# Variants of a minibinder against a thioredoxin domain-containing protein

The target was a thioredoxin domain-containing protein from Pseudomonadota, and the sequence used may represent one domain of it.

Target sequence: MAALLAGGLPLAGQAQFRLQRWPAGTPAPALPPTDIQGGEHHLAALRGRVVLVNFWATWCGPCKEEMPTLQTLAELEGERIAVLAVNSRERPATVRRYLAATQLKLPVLLDPRGEATRAWQIEAFPTTILIDTSGQPRQVVTGAVDWTGQDAARWIDALGGRRA

Starting binder, 86 residues: GVKELKEFVNELFPMNEEEEKEFKAMIKSVYEDFPKEDLKELIDKALEKVKKIVGEYESPHQIFSDFYLTVFELHLEKEAERKKNQ

The two are predicted to dock like this:
């Protein structure tokens, strides 16, 4: 018995993202070094990997829609990439309540005062910064994306996250 | 309602243009993420709960996130009740 139209996923082929270049020669601003689970994530230590820094908020519907695709990408790519989910301007207690209700497995960095959000010039959620293997930010993606799709694959491949 | 929430936020933290934009984005998410038939009840109950958090807010962003999460939690409770009655 074949399943009819899945009806299913509202994200399919409907992404409305904007791709912009990161200002040339401008180094990555600081990130909180420790995630909510106590893991350490320093950009200098992530050299050799493409890094995706995702800025989100718990109230952001499109963030919730794309987040599973970021998790799948991280699982599929293994050591080739790192994904860091920076929570913007929310209390740690609020974020912990949200995470207890979800199964988010990505590292969550906390930016409760908005210092990283301002320094990285984030104006909308979600926004993902793509950082090349030398630690240099290259691309800014604003809006929800299917991170397992062809656009994301091309962006990541262009940044040198490929296997030998 | 949403008007009453906006008045509550502005009483504590008069919002600037960027904060107004984020308020609107949060409200849009509420309307998109939860069933239309439940919205009035969810919003009114969430507002009631958020108003009881006296003295803990330091910015409008904290109200946005607590309000949204409260709507979400109330929605989960309502869905659990529907399953129980099926």
């Amino acid at each position: 018995m074949a399943a009819l139209l899945a009806g299913g996923l509202p994200l399919a082929g409907q992404a409305q993202f904007r791709l912009q270049r990161w200002p040339a020669g401008t180094p990555a601003p600081a990130l909180p070094p420790t995630d909510i689970q106590g893991g350490e994530h320093h950009l200098a230590a992530l050299r050799g990997r493409v890094v995706l820094v995702n800025f989100w908020a718990t109230w952001c519907g499109p963030c919730k829609e794309e987040m599973p695709t970021l998790q799948t990408l991280a699982e599929l790519e293994g050591e080739r990439i790192a994904v860091l989910a920076v929570n913007s301007r929310e209390r740690p207690a609020t974020v912990r309540r949200y995470l207890a209700a979800t199964q988010l497995k990505l590292p969550v960095l906390l930016d409760p005062r908005g210092e990283a959000t301002r320094a990285w010039q984030i104006e909308a959620f979600p926004t993902t910064i793509l950082i090349d293997t030398s630690g240099q930010p290259r691309q800014v993606v604003t809006g929800a994306v299917d991170w397992t799709g062809q656009d994301a694959a091309r962006w990541i491949d262009a940044l040198g996250g490929r296997r030998a | 309602g949403v008007k009453e929430l906006k008045e509550f936020v502005n009483e504590l933290f008069p919002m600037n243009e960027e904060e107004e934009k984020e308020f609107k984005a949060m409200i849009k998410s509420v309307y998109e993420d939860f069933p239309k038939e439940d919205l009035k009840e969810l919003i009114d109950k969430a507002l009631e709960k958020v108003k009881k958090i006296v003295g803990e807010y330091e910015s409008p962003h904290q109200i946005f996130s607590d309000f949204y999460l409260t709507v979400f939690e109330l929605h989960l409770e309502k869905e659990a009740e529907r399953k129980k009655n099926q």

The site on the target included a loop bearing Thr58 and Trp59, another running through Arg89, Glu90 and Arg91, and a helix presenting Thr94, Arg97, Tyr98 and Ala101. The binder faced it mainly with helices 2 and 4.

All structures and binding effects described here were computed predictions, not experimental measurements. Each variant was compared with the parent, meaning the best design at that point.

## S65G

Ser65, in binder helix 4, rested against the target's Glu90. Changing it to glycine was predicted to make the binder far more potent at binding. Gly65 only grazed target Thr58, Trp59, Glu90 and Thr94, while binder Thr70 gained a hydrogen bond to target Arg97. Removing the side chain probably let the helix settle better against a crowded surface. This variant became the parent.

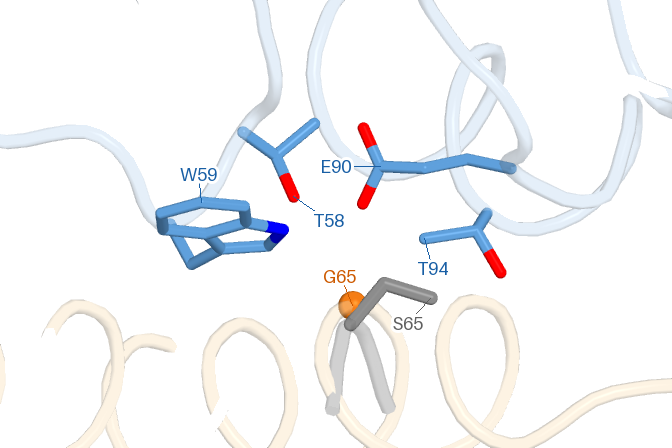
S65G, with the old residue in gray, the new one in orange, and target Thr58, Trp59, Glu90 and Thr94 in blue. Dashes in these pictures mark polar contacts in a single prediction; the discussion ignores those that don't recur across predictions.

## I53D

Ile53, in binder helix 3, made only glancing contact with target Arg91. The computed effect of aspartate here was neutral for binding. Asp53 also just brushed Arg91 and formed no salt bridge, suggesting that it was poorly placed to use the opposite charge. The parent was kept.

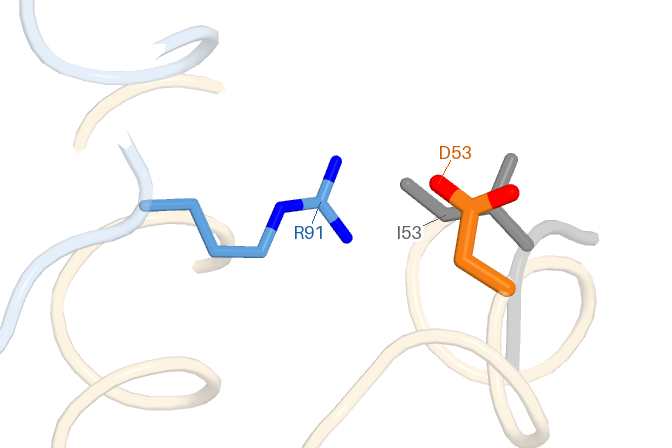
I53D beside target Arg91.

## D66Y

Asp66, in binder helix 4, formed salt bridges with target Arg91 and Arg97 and a hydrogen bond with Thr94. The tyrosine variant showed a large loss in predicted affinity. The binder shifted, leaving Tyr66 in faint contact with target Glu123. Binder Tyr68 lost its packing against target Thr58, and binder Thr70 its bond to Arg97. A bulky, neutral ring apparently could not replace a small carboxylate between two arginines, and the change was dropped.

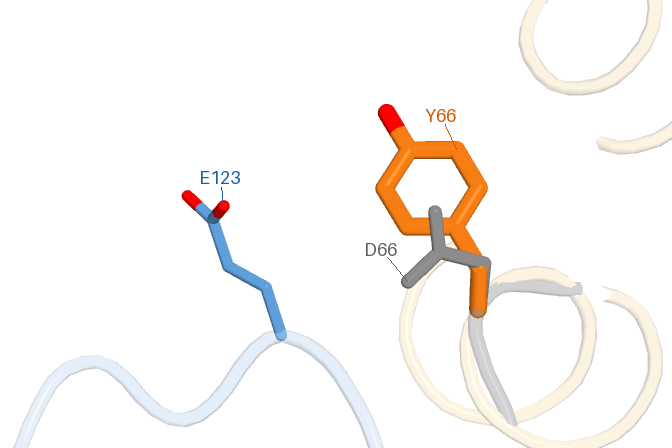
D66Y and target Glu123, with the old binder laid onto the new pose.

## Q62R

Gln62, in binder helix 4, lay against target Arg91. With arginine in its place, the complex was expected to be far looser than the parent's. Arg62 kept that packing and hydrogen-bonded to the backbone of target Pro112, but binder Glu58 lost its salt bridge with target Arg113. Adding positive charge among the target's arginines may have cost more than the new bond returned. Gln62 was retained.

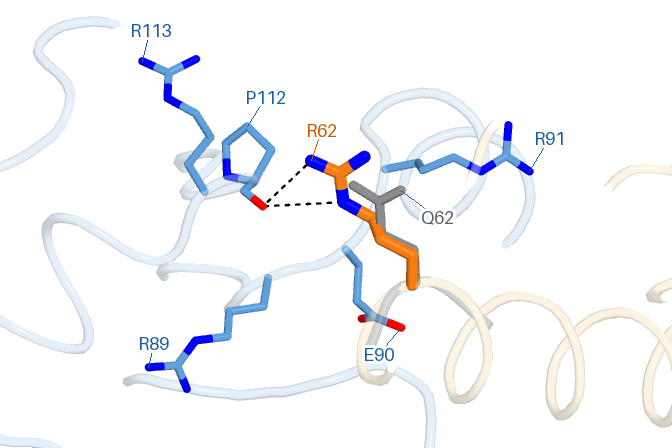
Q62R with target Arg89, Glu90, Arg91, Pro112 and Arg113.

## E73D

Glu73, in binder helix 4, formed a salt bridge with target Arg97. Shortening it to aspartate left predicted binding neither stronger nor weaker. Asp73 preserved the bridge, although binder Thr70 lost its hydrogen bond to the same arginine. Either acid seemed adequate in this parent, which stayed unchanged.

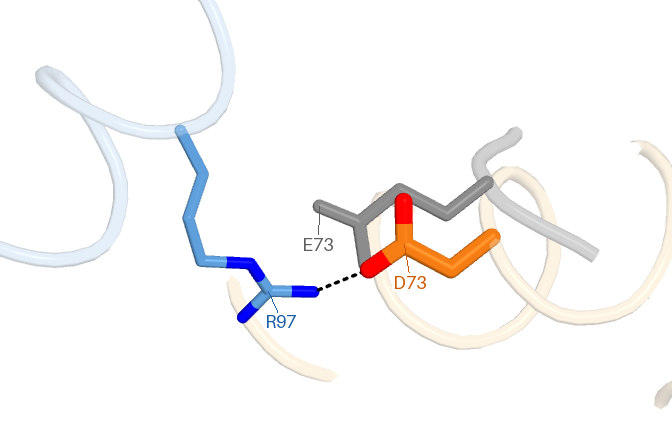
E73D beside target Arg97.

## G65E

Binder Gly65 sat lightly against target Thr58, Trp59, Glu90 and Thr94. The modelled effect of glutamate here was strongly unfavorable for binding. Glu65 made a salt bridge with target Arg91 and hydrogen bonds to its backbone and to Thr94, but also pressed against the like-charged Glu90. The binder shifted and lost contacts from its Glu22, Glu58 and Asp66 to target Trp59, Arg113 and Thr94, respectively. Crowding and repulsion probably outweighed the new interactions, so glycine stayed.

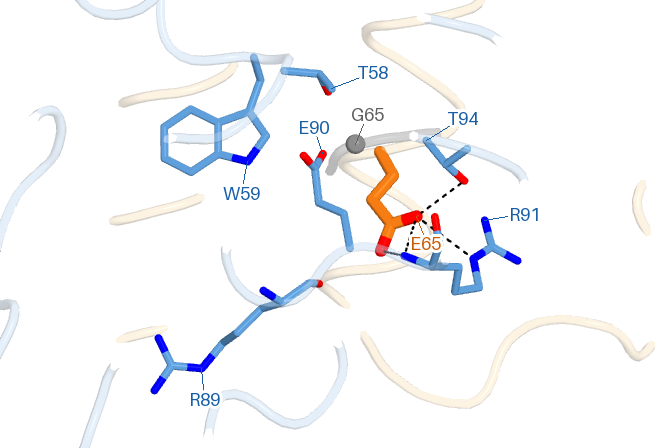
G65E among target Thr58, Trp59, Arg89, Glu90, Arg91 and Thr94.

## E22D

In the parent, Glu22 of binder helix 2 leaned on target Trp59. The aspartate variant showed a gain in predicted affinity. Asp22 kept that contact and formed a salt bridge with target Arg89, as did binder Glu18. The shorter side chain may have helped this part of the helix fit around Trp59 and Arg89. The change was carried forward alongside S65G.

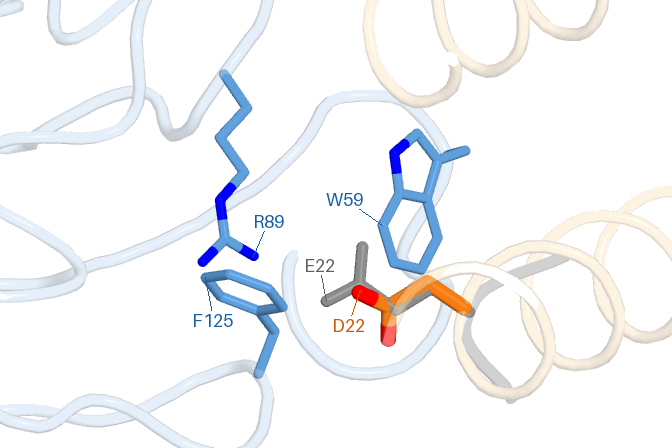
E22D with target Trp59, Arg89 and Phe125.

## D66H

Binder Asp66 still linked target Arg91, Thr94 and Arg97. The complex bearing histidine here was predicted to be far looser than the parent's. No reliable binding arrangement emerged, so new contacts could not be assigned. Like tyrosine, histidine is larger than aspartate and lacks its negative charge, which plausibly explained both losses. Asp66 was kept.

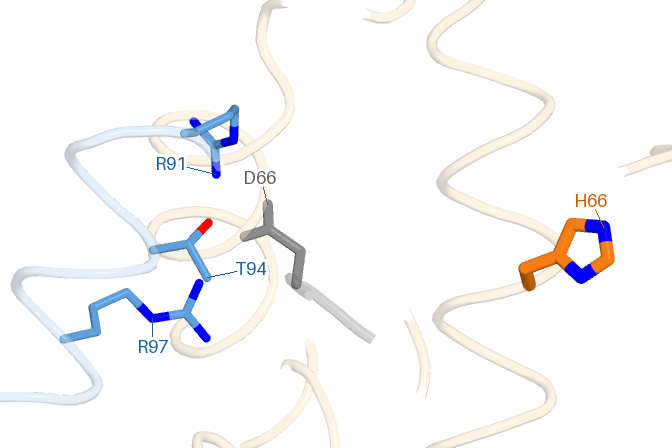
D66H laid onto the earlier design's pose, with target Arg91, Thr94 and Arg97.

## M26R

Met26, in binder helix 2, packed against target Trp59. Arginine was predicted to render the binder far less potent at binding. The variant could not be placed on the target with confidence. Methionine's flexible, nonpolar side chain suits an indole ring, and burying a charge there was probably costly. The change was discarded.

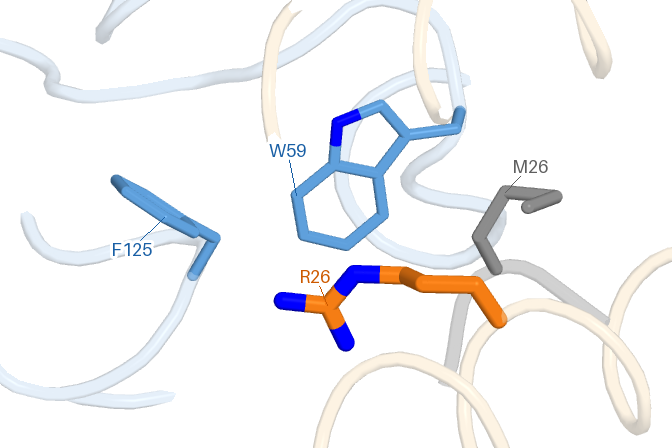
M26R with target Trp59 and Phe125.

## E73D with E22D present

The change from binder Glu73 to aspartate was repeated in the newer parent, where the glutamate still paired with target Arg97. Its computed effect was unfavorable for binding. Asp73 held the bridge and the backbone of binder Leu69 gained a hydrogen bond to Arg97, but binder Asp66 lost its own bridge to that residue. The shorter acid may have drawn the shared arginine away from Asp66, a loss not seen in the earlier parent. Glu73 stayed.

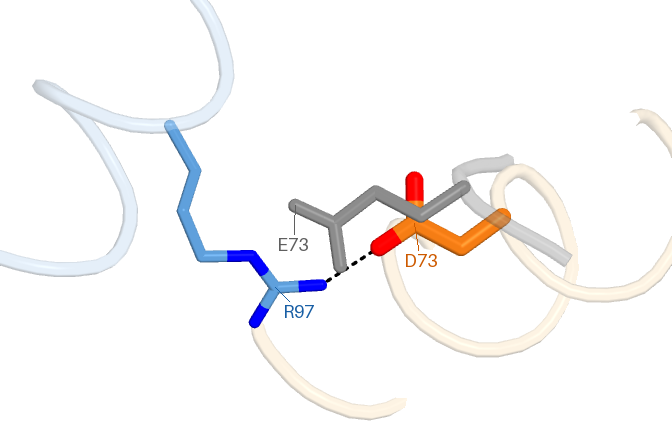
E73D shown with target Arg97.

## L69V

Leu69, in binder helix 4, nestled against target Thr94, Arg97 and Tyr98. Modelled against the target, the valine variant gained affinity. Val69 kept those neighbors and added target Thr58. Binder Ala25 and Phe72 gained packing against target Trp59 and Tyr98, respectively, and binder Gln62 bonded to the backbone of target Pro112, though binder Tyr68 lost contact with target Lys64. A smaller hydrophobic group probably allowed a closer overall fit. This variant became the parent.

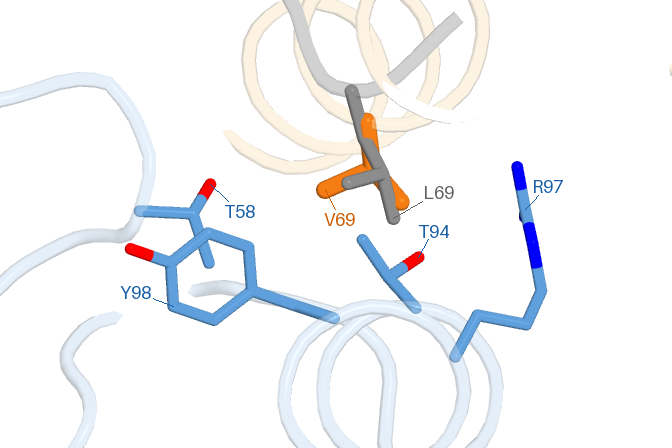
L69V among target Thr58, Thr94, Arg97 and Tyr98.

## I53K

Binder Ile53 lay just within reach of target Arg91. With lysine there, the complex was expected to be looser than the parent's. Lys53 put a positive charge near target Arg97, binder Asp66 lost its bridge to Arg91, and binder Gln62 lost its bond to target Pro112. Since aspartate had been tolerated, repulsion was a likelier cause than the loss of isoleucine. The parent was kept.

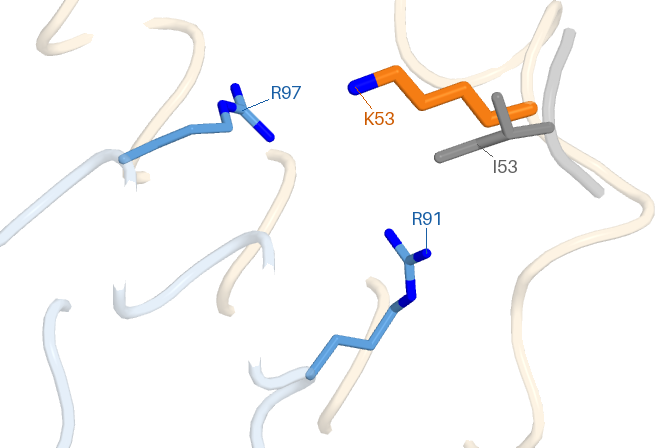
I53K with target Arg91 and Arg97.

## L76Y

Leu76, in binder helix 4, skimmed target Ala101. Tyrosine left the binder's predicted potency about the same. Tyr76 found no consistent partner on the target, suggesting that the position lay outside the useful interface. The change was not adopted.

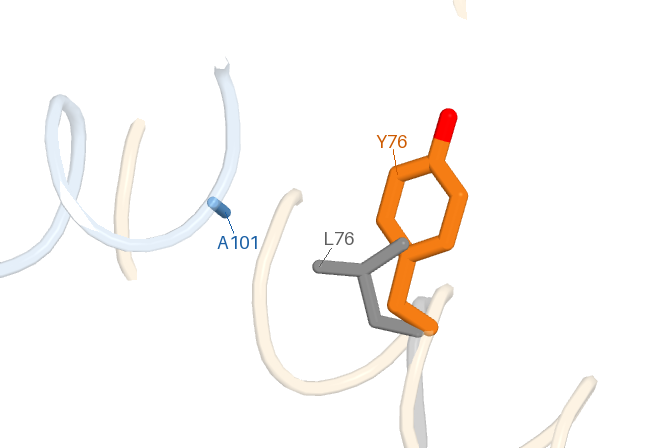
L76Y with target Ala101.

## D22N

In this parent, binder Asp22 rested on target Trp59 but no longer showed its bridge to Arg89. The computed effect of asparagine was neutral for binding. Asn22 packed in the same way, so aspartate's earlier advantage over glutamate may have owed more to length than to charge. Asp22 remained.

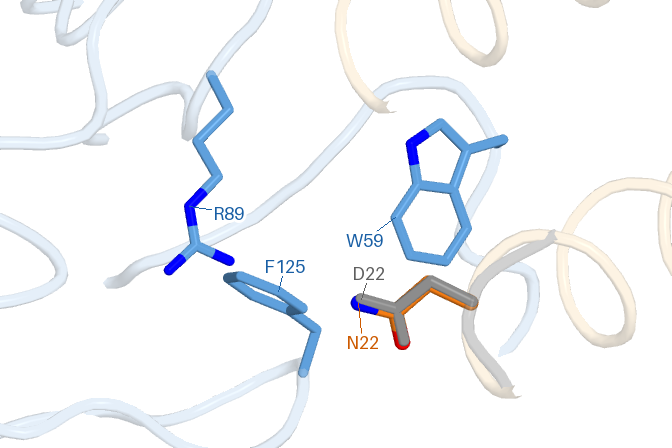
D22N with target Trp59, Arg89 and Phe125.

## E56D

Glu56, in binder helix 3, formed a salt bridge with target Arg91. The aspartate variant showed essentially no change in predicted affinity. Asp56 lost the bridge and scarcely reached the arginine. That pairing seemed dispensable, perhaps because binder Asp66 also engaged Arg91. The parent stood.

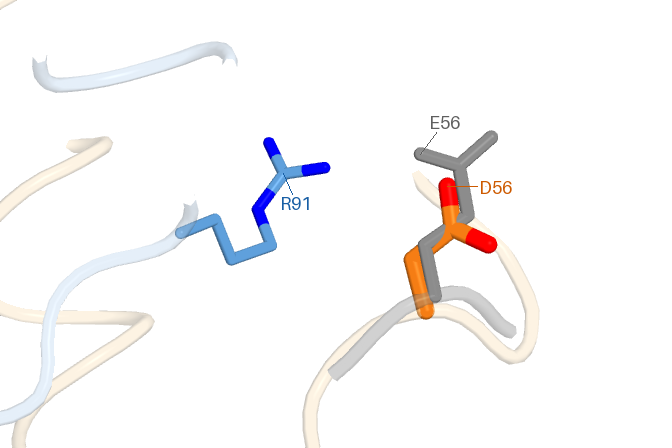
E56D beside target Arg91.

## Y68S

Tyr68, in binder helix 4, lay against target Thr58 and Trp59. The complex bearing serine was predicted to be about as tight as the parent's. Ser68 still touched Trp59, and binder His61 and Phe64 gained contact with it, while binder Ala25 and Ser29 lost interactions there. Binder Glu58 also lost its bridge to target Arg113. The gains and losses may have cancelled out, and Tyr68 was kept.

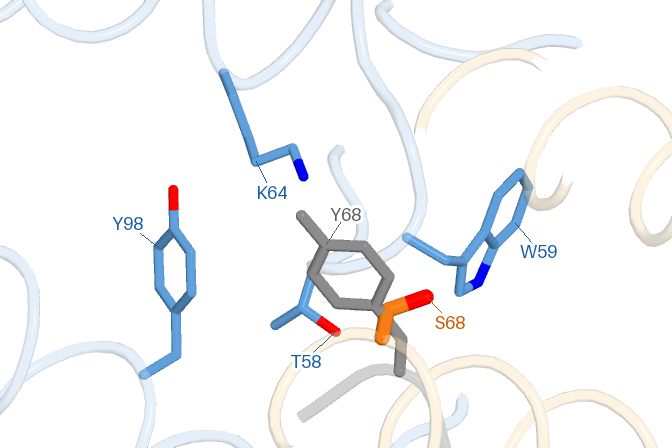
Y68S with target Thr58, Trp59, Lys64 and Tyr98.

## S65G, E22D and L69V together

The best design overall carried these three changes. It was predicted to bind far better than the start, and its interface was modelled with confidence.

Final sequence: GVKELKEFVNELFPMNEEEEKDFKAMIKSVYEDFPKEDLKELIDKALEKVKKIVGEYESPHQIFGDFYVTVFELHLEKEAERKKNQ

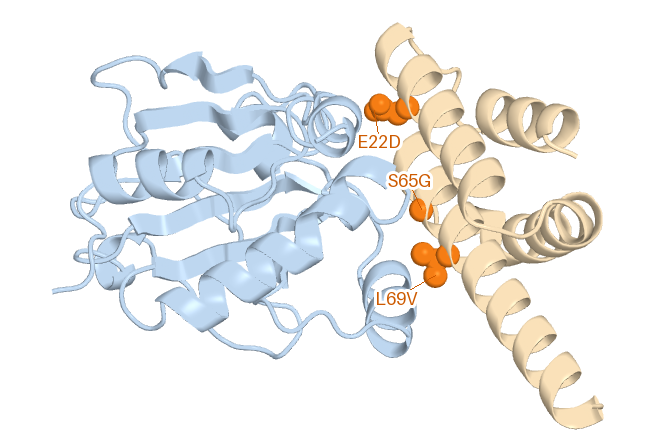
The whole final complex, with the target in pale blue, the binder in pale orange and side chains that differ from the start as orange spheres.

## What the target wanted from a binder

The predictions favored acidic side chains facing the target's arginines. Binder Asp66 was the clearest case, engaging target Arg91, Thr94 and Arg97, and glutamate was the safer acid at binder position 73. They also favored a compact face on helix 4, with glycine at 65 and valine at 69. Against target Trp59, they preferred nonpolar methionine at binder position 26 and a short side chain, aspartate or asparagine, at 22. Binder positions 56, 68 and 76 each tolerated the one replacement tried.

The predictions disfavored rings in place of binder Asp66, a long acid at 65 beside target Glu90, and positive charge at binder positions 26, 53 or 62. New contacts at a changed residue did not ensure stronger predicted binding when the surrounding interface was disturbed.